# Mutations in a nanobody designed against HPr

The target is the phosphocarrier protein HPr.

Target sequence: MTAHETTALVPEGVGLHARPAALFVQKAAGFTSTIRLTCGDRTADGKSILGVLQLGASAGSQVTIQAEGGDAKEAAEQLADFIREIA

Starting nanobody sequence: DVQLVESGGGLVQPGGSLRLSCAASGFNIDDYIMGWFRQAPGKEREFIGAIVVPLNVAFYAVSEWGRFTISRDNSKNTLYLQMNSLRPEDTAVYYCAALPLDERFSEENYQYWGQGTLVTVSS

The predicted pose of the binder on its target:
Amino acid sequence: MTAHETTALVPEGVGLHARPAALFVQKAAGFTSTIRLTCGDRTADGKSILGVLQLGASAGSQVTIQAEGGDAKEAAEQLADFIREIA
Amino acid sequence: DVQLVESGGGLVQPGGSLRLSCAASGFNIDDYIMGWFRQAPGKEREFIGAIVVPLNVAFYAVSEWGRFTISRDNSKNTLYLQMNSLRPEDTAVYYCAALPLDERFSEENYQYWGQGTLVTVSS
């Protein structure tokens, strides 16, 4: 079982608000790995829209993505790229 | 003139069902997350769930709740809460509220609130 961690900076302008949060969760659901997001001292399940919304990752925040499972590297890298490309 | 008006509350026996409505005027719910909250007597207001209206994606505070379903009808600019298998602990005033899609998801950021509709679950 593989674990992979990466960090993404939320670009200026949008943040993980309702629309990007829903799209993020849809993308995360396509991976078999468990996904954990951390922003500051808050942590959320990356496959939970409520969790991602409550994480409060605004523009300029740094989000850590921790994936664990068979596709952990792909999950962490693609989800980080999603966050970086919101702008 | 923005207004949210809840309706459909009332007295129901345990195990019963109610469908609450939240009619919006003065804005288009398709531009919002629309949420349901409730407040039991003497308790803090509790988030029940919400729907990202333009994506038609509903989500709920407690996943084992399976008893509640949120939906909307854009042609009527109306939000619904279907409540099944009601229990006495579901007795509360139920509120709908609107959160702009680009706001942080937090109770204090809800822009519009209804006045509430009372649901009483009692034998």
């Amino acid at each position: 079982m593989t674990a992979h961690e990466t960090t993404a900076l939320v670009p200026e302008g949008v943040g993980l608000h309702a629309r990007p949060a829903a799209l993020f969760v849809q993308k995360a659901a396509g991976f078999t790995s468990t996904i954990r997001l951390t922003c500051g001292d808050r942590t959320a399940d990356g496959k939970s829209i409520l969790g991602v919304l409550q994480l409060g990752a605004s523009a300029g925040s740094q989000v850590t993505i921790q994936a664990e499972g068979g596709d952990a590297k792909e999950a962490a890298e693609q989800l980080a790229d999603f966050i970086r490309e919101i702008a | 003139d923005v207004q949210l008006v809840e309706s459909g509350g009332g007295l129901v026996q345990p195990g019963g069902s109610l469908r609450l409505s939240c009619a919006a005027s003065g804005f288009n719910i398709d531009d919002y997350i629309m949420g349901w909250f409730r407040q039991a007597p003497g308790k803090e207001r509790e988030f029940i769930g919400a729907i990202v209206v333009p994506l038609n994606v509903a989500f709920y505070a407690v996943s084992e709740w399976g008893r509640f379903t949120i939906s909307r009808d854009n042609s009527k600019n109306t939000l619904y809460l279907q409540m099944n298998s009601l229990r006495p602990e579901d007795t509360a005033v139920y509120y709908c509220a609107a959160l702009p899609l680009d706001e942080r998801f937090s109770e204090e950021n809800y822009q519009y609130w209804g006045q509430g509709t009372l649901v009483t679950v009692s034998s």

All structures and binding outcomes are computational predictions, not experimental measurements.

## p.Glu103His/p.Phe105Met

The p.Glu103His/p.Phe105Met mutant, set against the starting design, is a weaker predicted binder. In the starting nanobody's CDR3, Glu103 grazes HPr His17, while Phe105 rests on HPr's helical Leu50, Leu53 and Gln54. The mutant cannot be placed reliably, so loss of the aromatic ring is only a possible cause.

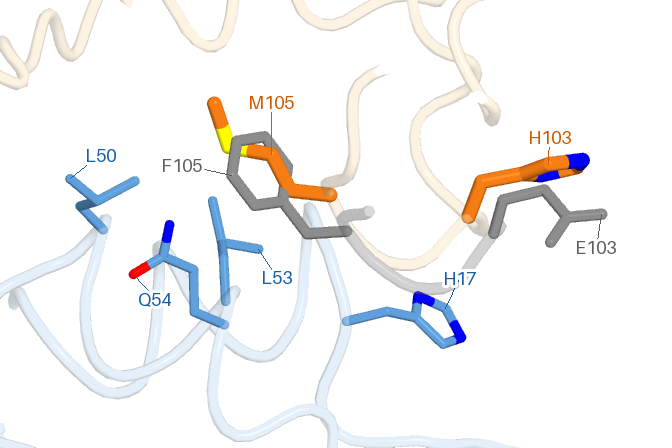
Close-up of p.Glu103His/p.Phe105Met, with old side chains gray, new ones orange, and HPr His17, Leu50, Leu53 and Gln54 blue. The close-ups each come from a single predicted structure, whose polar contacts are dashed; some don't hold up in repeat predictions, and the text doesn't count them.

## p.Pro54Asp/p.Arg104Glu

The predicted affinity conferred by p.Pro54Asp/p.Arg104Glu exceeds that of the starting design, making this mutant the running best. In CDR2, Pro54 has no stable partner, whereas Asp54 forms a salt bridge with HPr Arg19. In CDR3, Arg104 packs against HPr Gly56 and hydrogen-bonds to its backbone, but lies near the similarly charged HPr Arg42; Glu104 makes no lasting contact.

Nanobody Leu101 loses its backbone hydrogen bond with HPr Ala18, and Phe105 its contact with HPr Gln54. The salt bridge, relief of repulsion, or both may outweigh these losses.

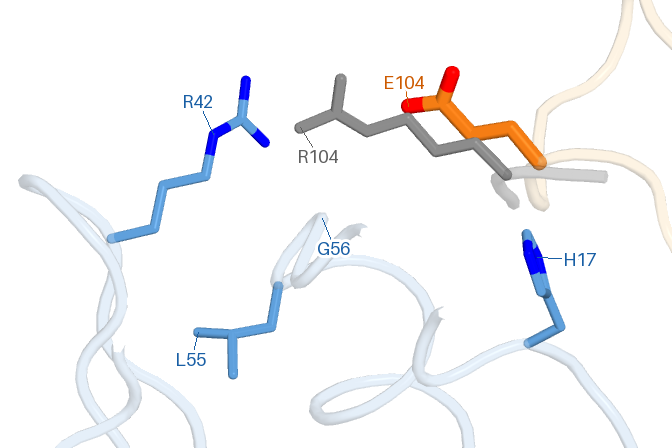
Close-up of p.Arg104Glu with HPr His17, Arg42, Leu55 and Gly56.

## p.Phe59Leu

In the calculations, p.Phe59Leu appears to compromise binding severely. Phe59, in CDR2, covers HPr's hydrophobic Ile49, Leu50 and Leu53, and the mutant has no dependable pose. Leucine is also hydrophobic, which suggests that the ring's size and flat shape matter.

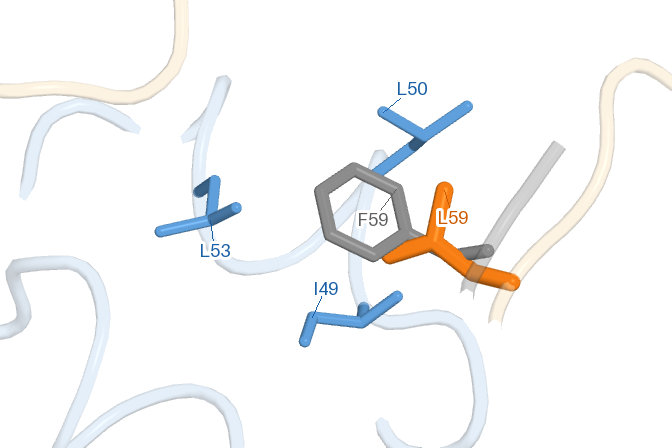
Close-up of p.Phe59Leu with HPr Ile49, Leu50 and Leu53.

## p.Phe59Val/p.Phe105Tyr

When the p.Phe59Val/p.Phe105Tyr mutant is set against the running best, its computed binding is far inferior. Both original rings contact HPr Leu50 and Leu53, and the new arrangement is unresolved. Valine may cover too little of this patch, or tyrosine's hydroxyl may fit poorly.

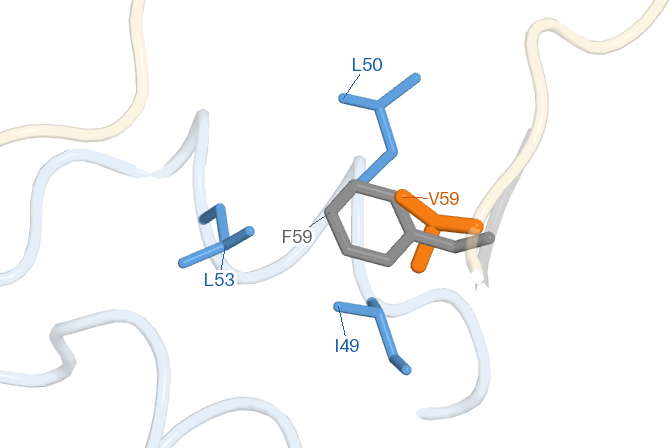
The p.Phe59Val mutation, overlaid on the earlier pose, with HPr Ile49, Leu50 and Leu53.

## p.Asp54Tyr/p.Phe59Tyr

The p.Asp54Tyr/p.Phe59Tyr pair is predicted to impair binding. It removes the charge that pairs with HPr Arg19 and adds a hydroxyl to the ring facing HPr Ile49, Leu50 and Leu53. Either could be costly, and no trustworthy complex emerges.

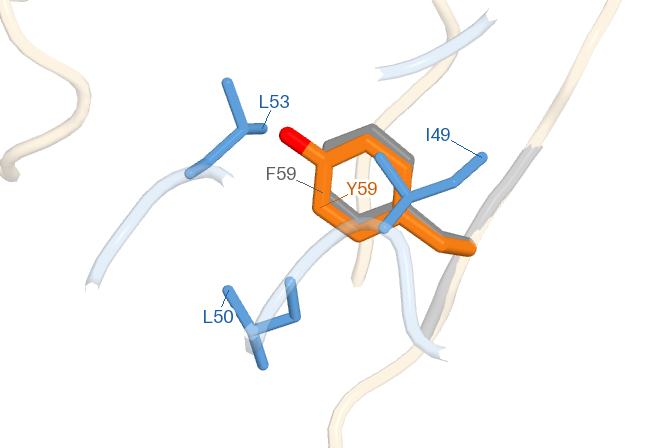
The p.Phe59Tyr mutation, overlaid on the earlier pose, with HPr Ile49, Leu50 and Leu53.

## p.Val52Ile/p.Leu55Phe

The p.Val52Ile/p.Leu55Phe mutant is a stronger predicted binder than the running best and replaces it. In CDR2, Val52 only skims HPr Ala18 and Ala22, whereas Ile52 packs against HPr Ala18 and Ile49. Phe55 keeps the leucine's contacts with HPr Arg19 and Leu23 and adds Ala22.

Nanobody Leu101 also gains packing against HPr Ala18, and Phe105 recovers HPr Gln54. The larger side chains probably fill this helical surface better, though neither can be credited alone.

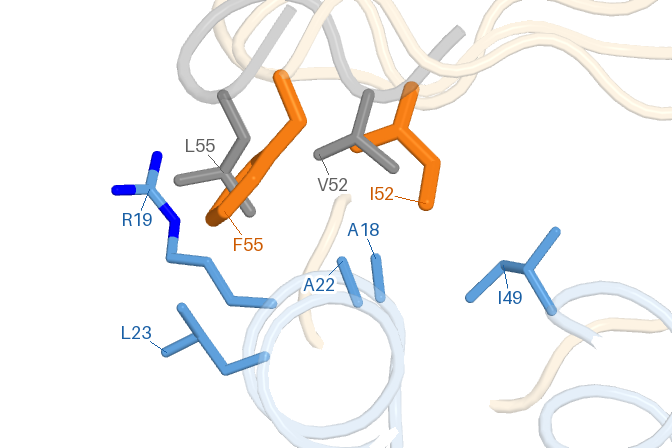
Close-up of p.Val52Ile/p.Leu55Phe with HPr Ala18, Arg19, Ala22, Leu23 and Ile49.

## p.Ile33Leu

The modelled affinity conferred by p.Ile33Leu far exceeds that of the running best, and the mutation is carried forward. In CDR1, Ile33 sits against HPr Ala18, while Leu33 only brushes HPr Ala18 and Leu53. Nanobody Leu101 shifts from HPr Ala18 to Arg19, Glu104 reaches HPr His17, and Ile52 loses HPr Ile49.

These contacts do not explain so large a gain. Moving the side chain's branch away from the backbone may let neighbouring loops settle differently.

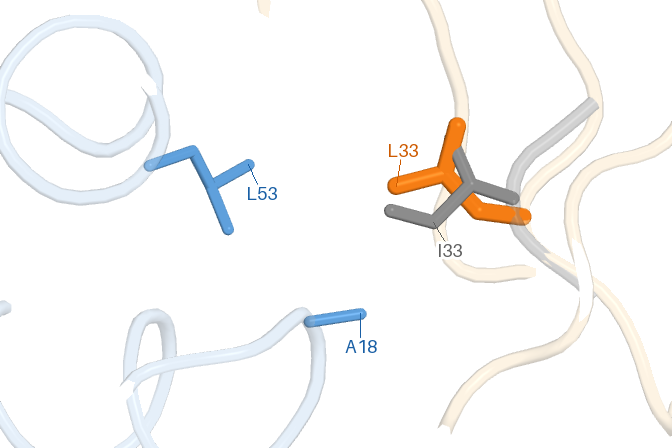
Close-up of p.Ile33Leu with HPr Ala18 and Leu53.

## p.Phe105Ile

According to the modelling, p.Phe105Ile greatly compromises binding. Phe105 spans HPr Leu50, Leu53 and Gln54, whereas the mutant finds no convincing placement. A shorter, branched side chain presumably cannot match the ring's reach.

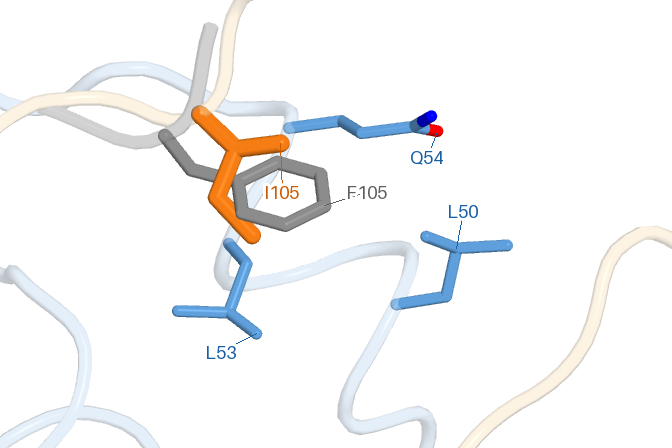
Close-up of p.Phe105Ile with HPr Leu50, Leu53 and Gln54.

## p.Leu101Asp/p.Glu103Asn

Compared with the running best, the p.Leu101Asp/p.Glu103Asn mutant has far inferior predicted binding. Asp101 replaces leucine's packing against HPr Arg19 with a salt bridge. Asn103, like Glu103, hardly meets HPr His17, and nanobody Glu104 loses its contact there. The new ion pair may not repay the cost of stripping water from aspartate.

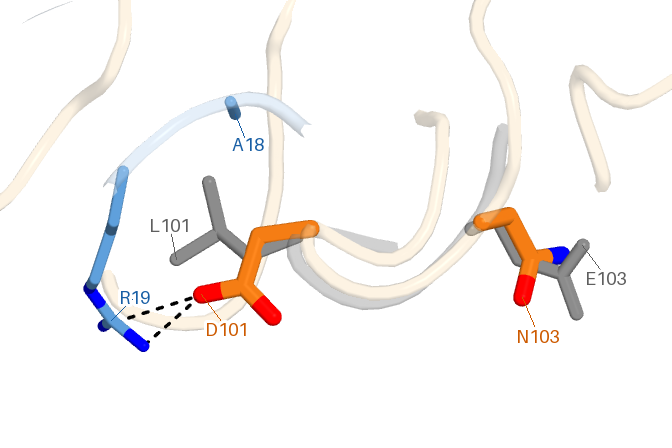
Close-up of p.Leu101Asp/p.Glu103Asn with HPr Ala18 and Arg19.

## p.Ile52Phe/p.Phe55Ile

The p.Ile52Phe/p.Phe55Ile pair is expected to impair binding greatly. Phe52 keeps HPr Ala18 and adds Ala22, but Ile55 trades packing against HPr Arg19, Ala22 and Leu23 for glancing contact with Arg19, Ala22 and Gln26. The ring may be less useful in its new position.

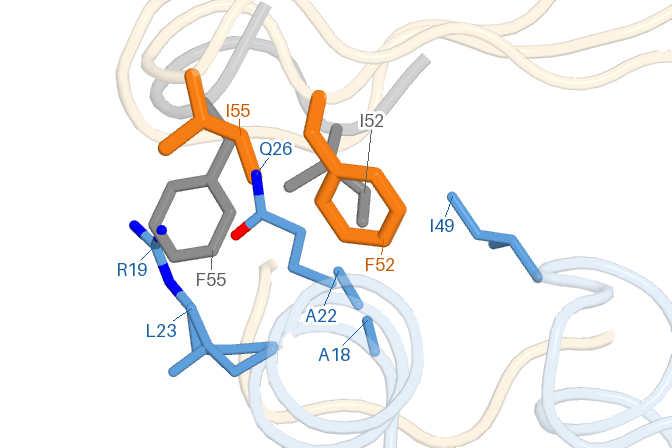
Close-up of p.Ile52Phe/p.Phe55Ile with HPr Ala18, Arg19, Ala22, Leu23 and Gln26.

## p.Phe105Val

The p.Phe105Val mutant, set against the running best, is a much weaker predicted binder. Its position on HPr is uncertain. Valine, smaller still than isoleucine, probably cannot replace the ring across HPr Leu50, Leu53 and Gln54.

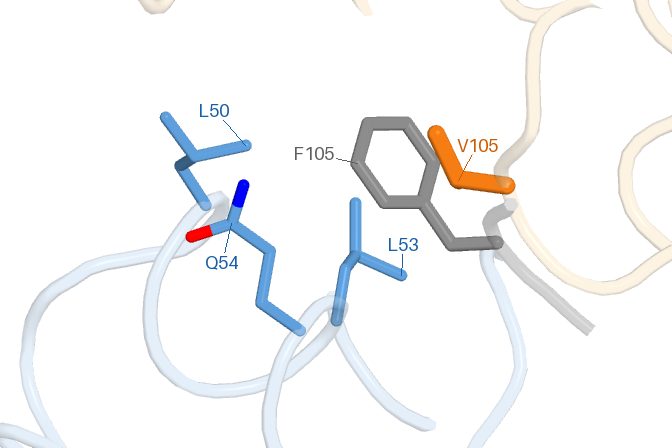
Close-up of p.Phe105Val with HPr Leu50, Leu53 and Gln54.

## p.Leu33Ile/p.Glu104Leu

The computed affinity conferred by p.Leu33Ile/p.Glu104Leu trails far behind that of the running best. Ile33 regains packing against HPr Ala18, and position 104 moves from HPr His17 to Gly15 and Ser58. Nanobody Ile52 recovers HPr Ile49, while Leu101 exchanges packing against HPr Arg19 for a backbone hydrogen bond to His17. Undoing the favourable p.Ile33Leu plausibly contributes, leaving Leu104's effect unknown.

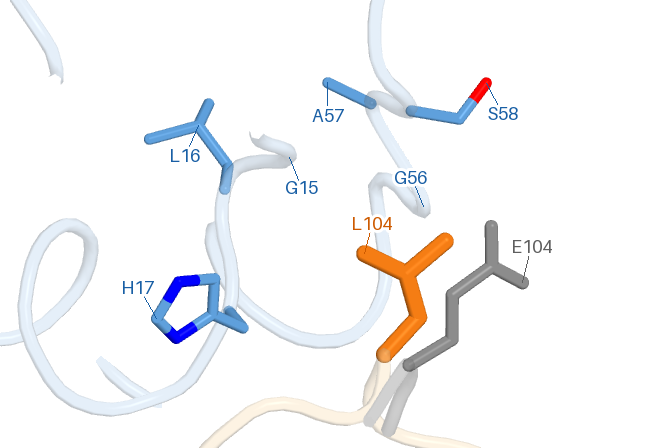
Close-up of p.Glu104Leu with HPr Gly15, His17 and Ser58.

## p.Asp54Ser/p.Glu104Arg

In the calculations, p.Asp54Ser/p.Glu104Arg appears to compromise binding severely. Ser54 loses the salt bridge to HPr Arg19 and finds no stable partner. The nanobody docks differently, with position 104 leaving HPr His17 to form a salt bridge with HPr Asp45 and lie against Lys47. Asp54 may help fix the orientation, although its role is not isolated.

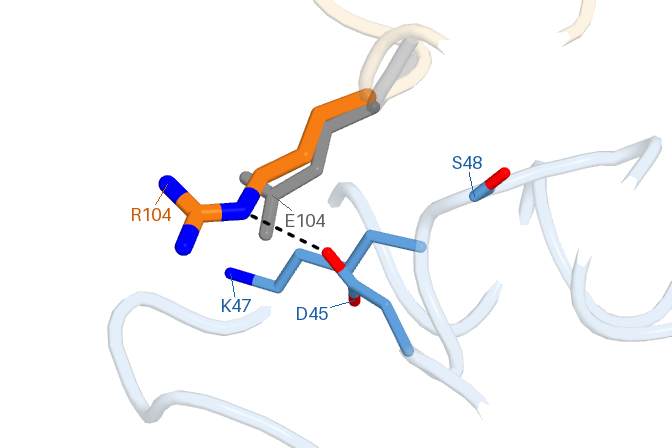
The p.Glu104Arg mutation, with the old binder overlaid on the new pose, beside HPr Asp45, Lys47 and Ser48.

## p.Leu101Asp/p.Glu104Ser

When the p.Leu101Asp/p.Glu104Ser mutant is set against the running best, its modelled binding is far inferior. Asp101 again substitutes a salt bridge for packing at HPr Arg19, while Ser104 scarcely reaches the glutamate's partner, HPr His17. Both Asp101 mutants fare badly, suggesting a preference for nonpolar packing, though each carries a second mutation.

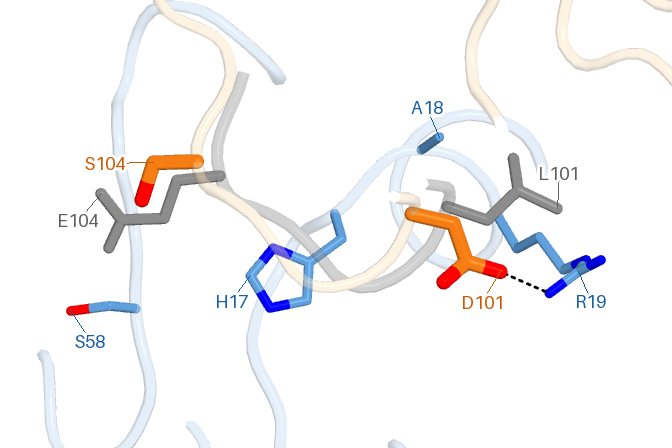
Close-up of p.Leu101Asp/p.Glu104Ser with HPr His17, Ala18, Arg19 and Ser58.

## p.Phe55Leu/p.Glu104Arg

The p.Phe55Leu/p.Glu104Arg pair appears to leave predicted binding about the same, and the running best stands. Leu55 retains HPr Arg19 but loses Ala22 and Leu23. Arg104 replaces packing against HPr His17 with faint contact there and at Gly56. Nanobody Leu33 gains packing against HPr Ala18, while Leu101 loses HPr Arg19. The contacts do not clearly explain why these losses are tolerated.

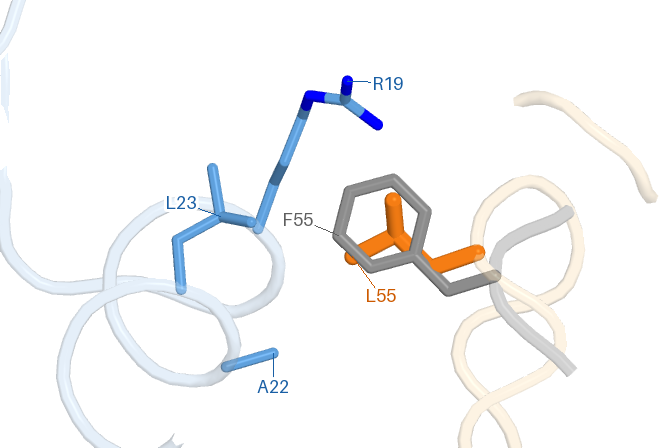
Close-up of p.Phe55Leu with HPr Arg19, Ala22 and Leu23.

## p.Leu33Ile/p.Phe105Gln

The p.Leu33Ile/p.Phe105Gln mutant is a much weaker predicted binder than the running best. Gln105 keeps the ring's partners, HPr Leu50, Leu53 and Gln54, and adds a backbone-to-backbone hydrogen bond with Leu53. Nanobody Ile33 and Leu101 settle against HPr Ala18, while Glu104 loses HPr His17. A polar amide may suit the hydrophobic patch poorly, but the reversion at position 33 could also be responsible.

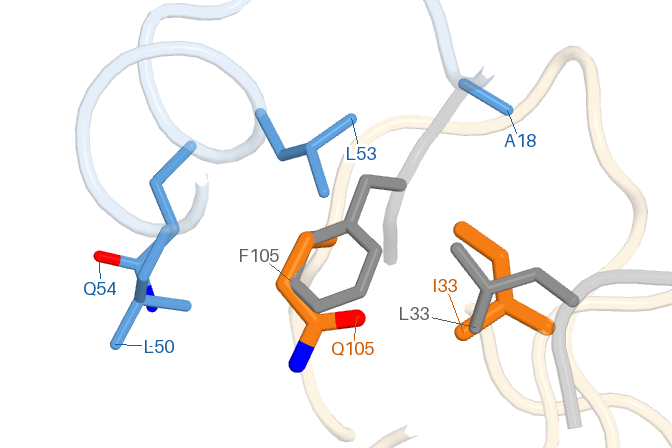
Close-up of p.Leu33Ile/p.Phe105Gln with HPr Ala18, Leu50, Leu53 and Gln54.

## p.Ile52Val/p.Glu104Arg

The predicted affinity conferred by p.Ile52Val/p.Glu104Arg falls far below that of the running best. Val52 contacts HPr Ala22 instead of Ala18, and Arg104 only grazes HPr His17, where glutamate packs. Since Arg104 is tolerated alongside Leu55, shortening position 52 is the likelier cause, although this remains an inference.

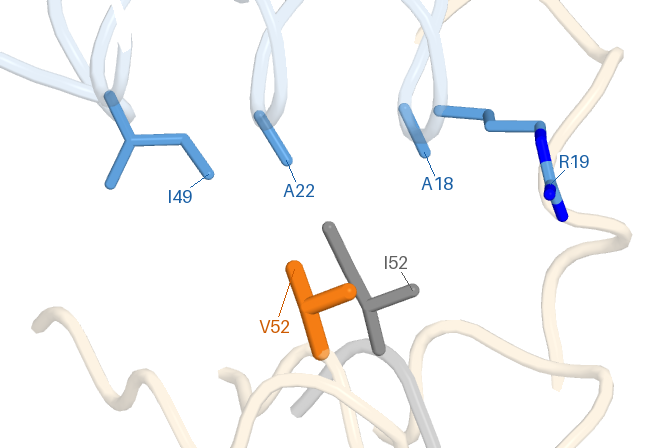
Close-up of p.Ile52Val with HPr Ala18, Arg19, Ala22 and Ile49.

## p.Ile33Leu/p.Val52Ile/p.Pro54Asp/p.Leu55Phe/p.Arg104Glu

The overall best design combines these mutations. It is predicted to bind far better than the starting nanobody, with moderate confidence in the modelled interface.

Final sequence: DVQLVESGGGLVQPGGSLRLSCAASGFNIDDYLMGWFRQAPGKEREFIGAIIVDFNVAFYAVSEWGRFTISRDNSKNTLYLQMNSLRPEDTAVYYCAALPLDEEFSEENYQYWGQGTLVTVSS

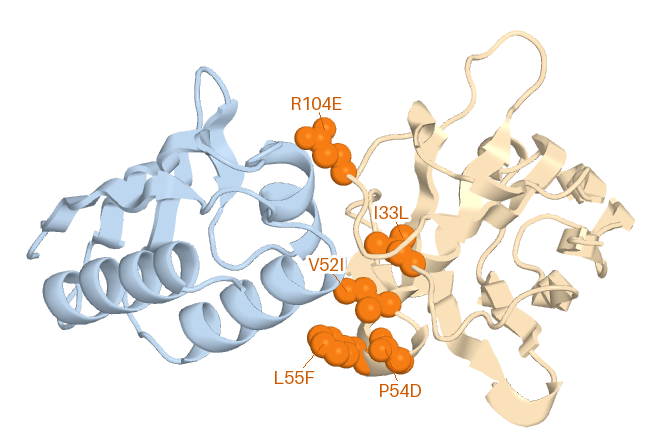
The whole final complex, with HPr pale blue, the nanobody pale orange, and side chains that differ from the start as orange spheres.

The predictions favour phenylalanine at nanobody positions 59 and 105, together covering HPr Ile49, Leu50, Leu53 and Gln54. Along HPr's helix from Ala18 to Leu23, they favour nonpolar nanobody side chains: Ile52, Leu101 and Phe55, with Leu55 tolerated alongside Arg104. Nanobody Asp54 supplies a negative charge opposite HPr Arg19, and Glu104 rests against HPr His17, although neither benefit is isolated. Leucine is strongly preferred to isoleucine at position 33 despite little direct contact.

The clearest changes to avoid are smaller aliphatic side chains at nanobody positions 59 and 105. Paired mutations also argue against removing Asp54, shortening Ile52, swapping the residues at 52 and 55, or placing aspartate at 101, even though it forms a salt bridge.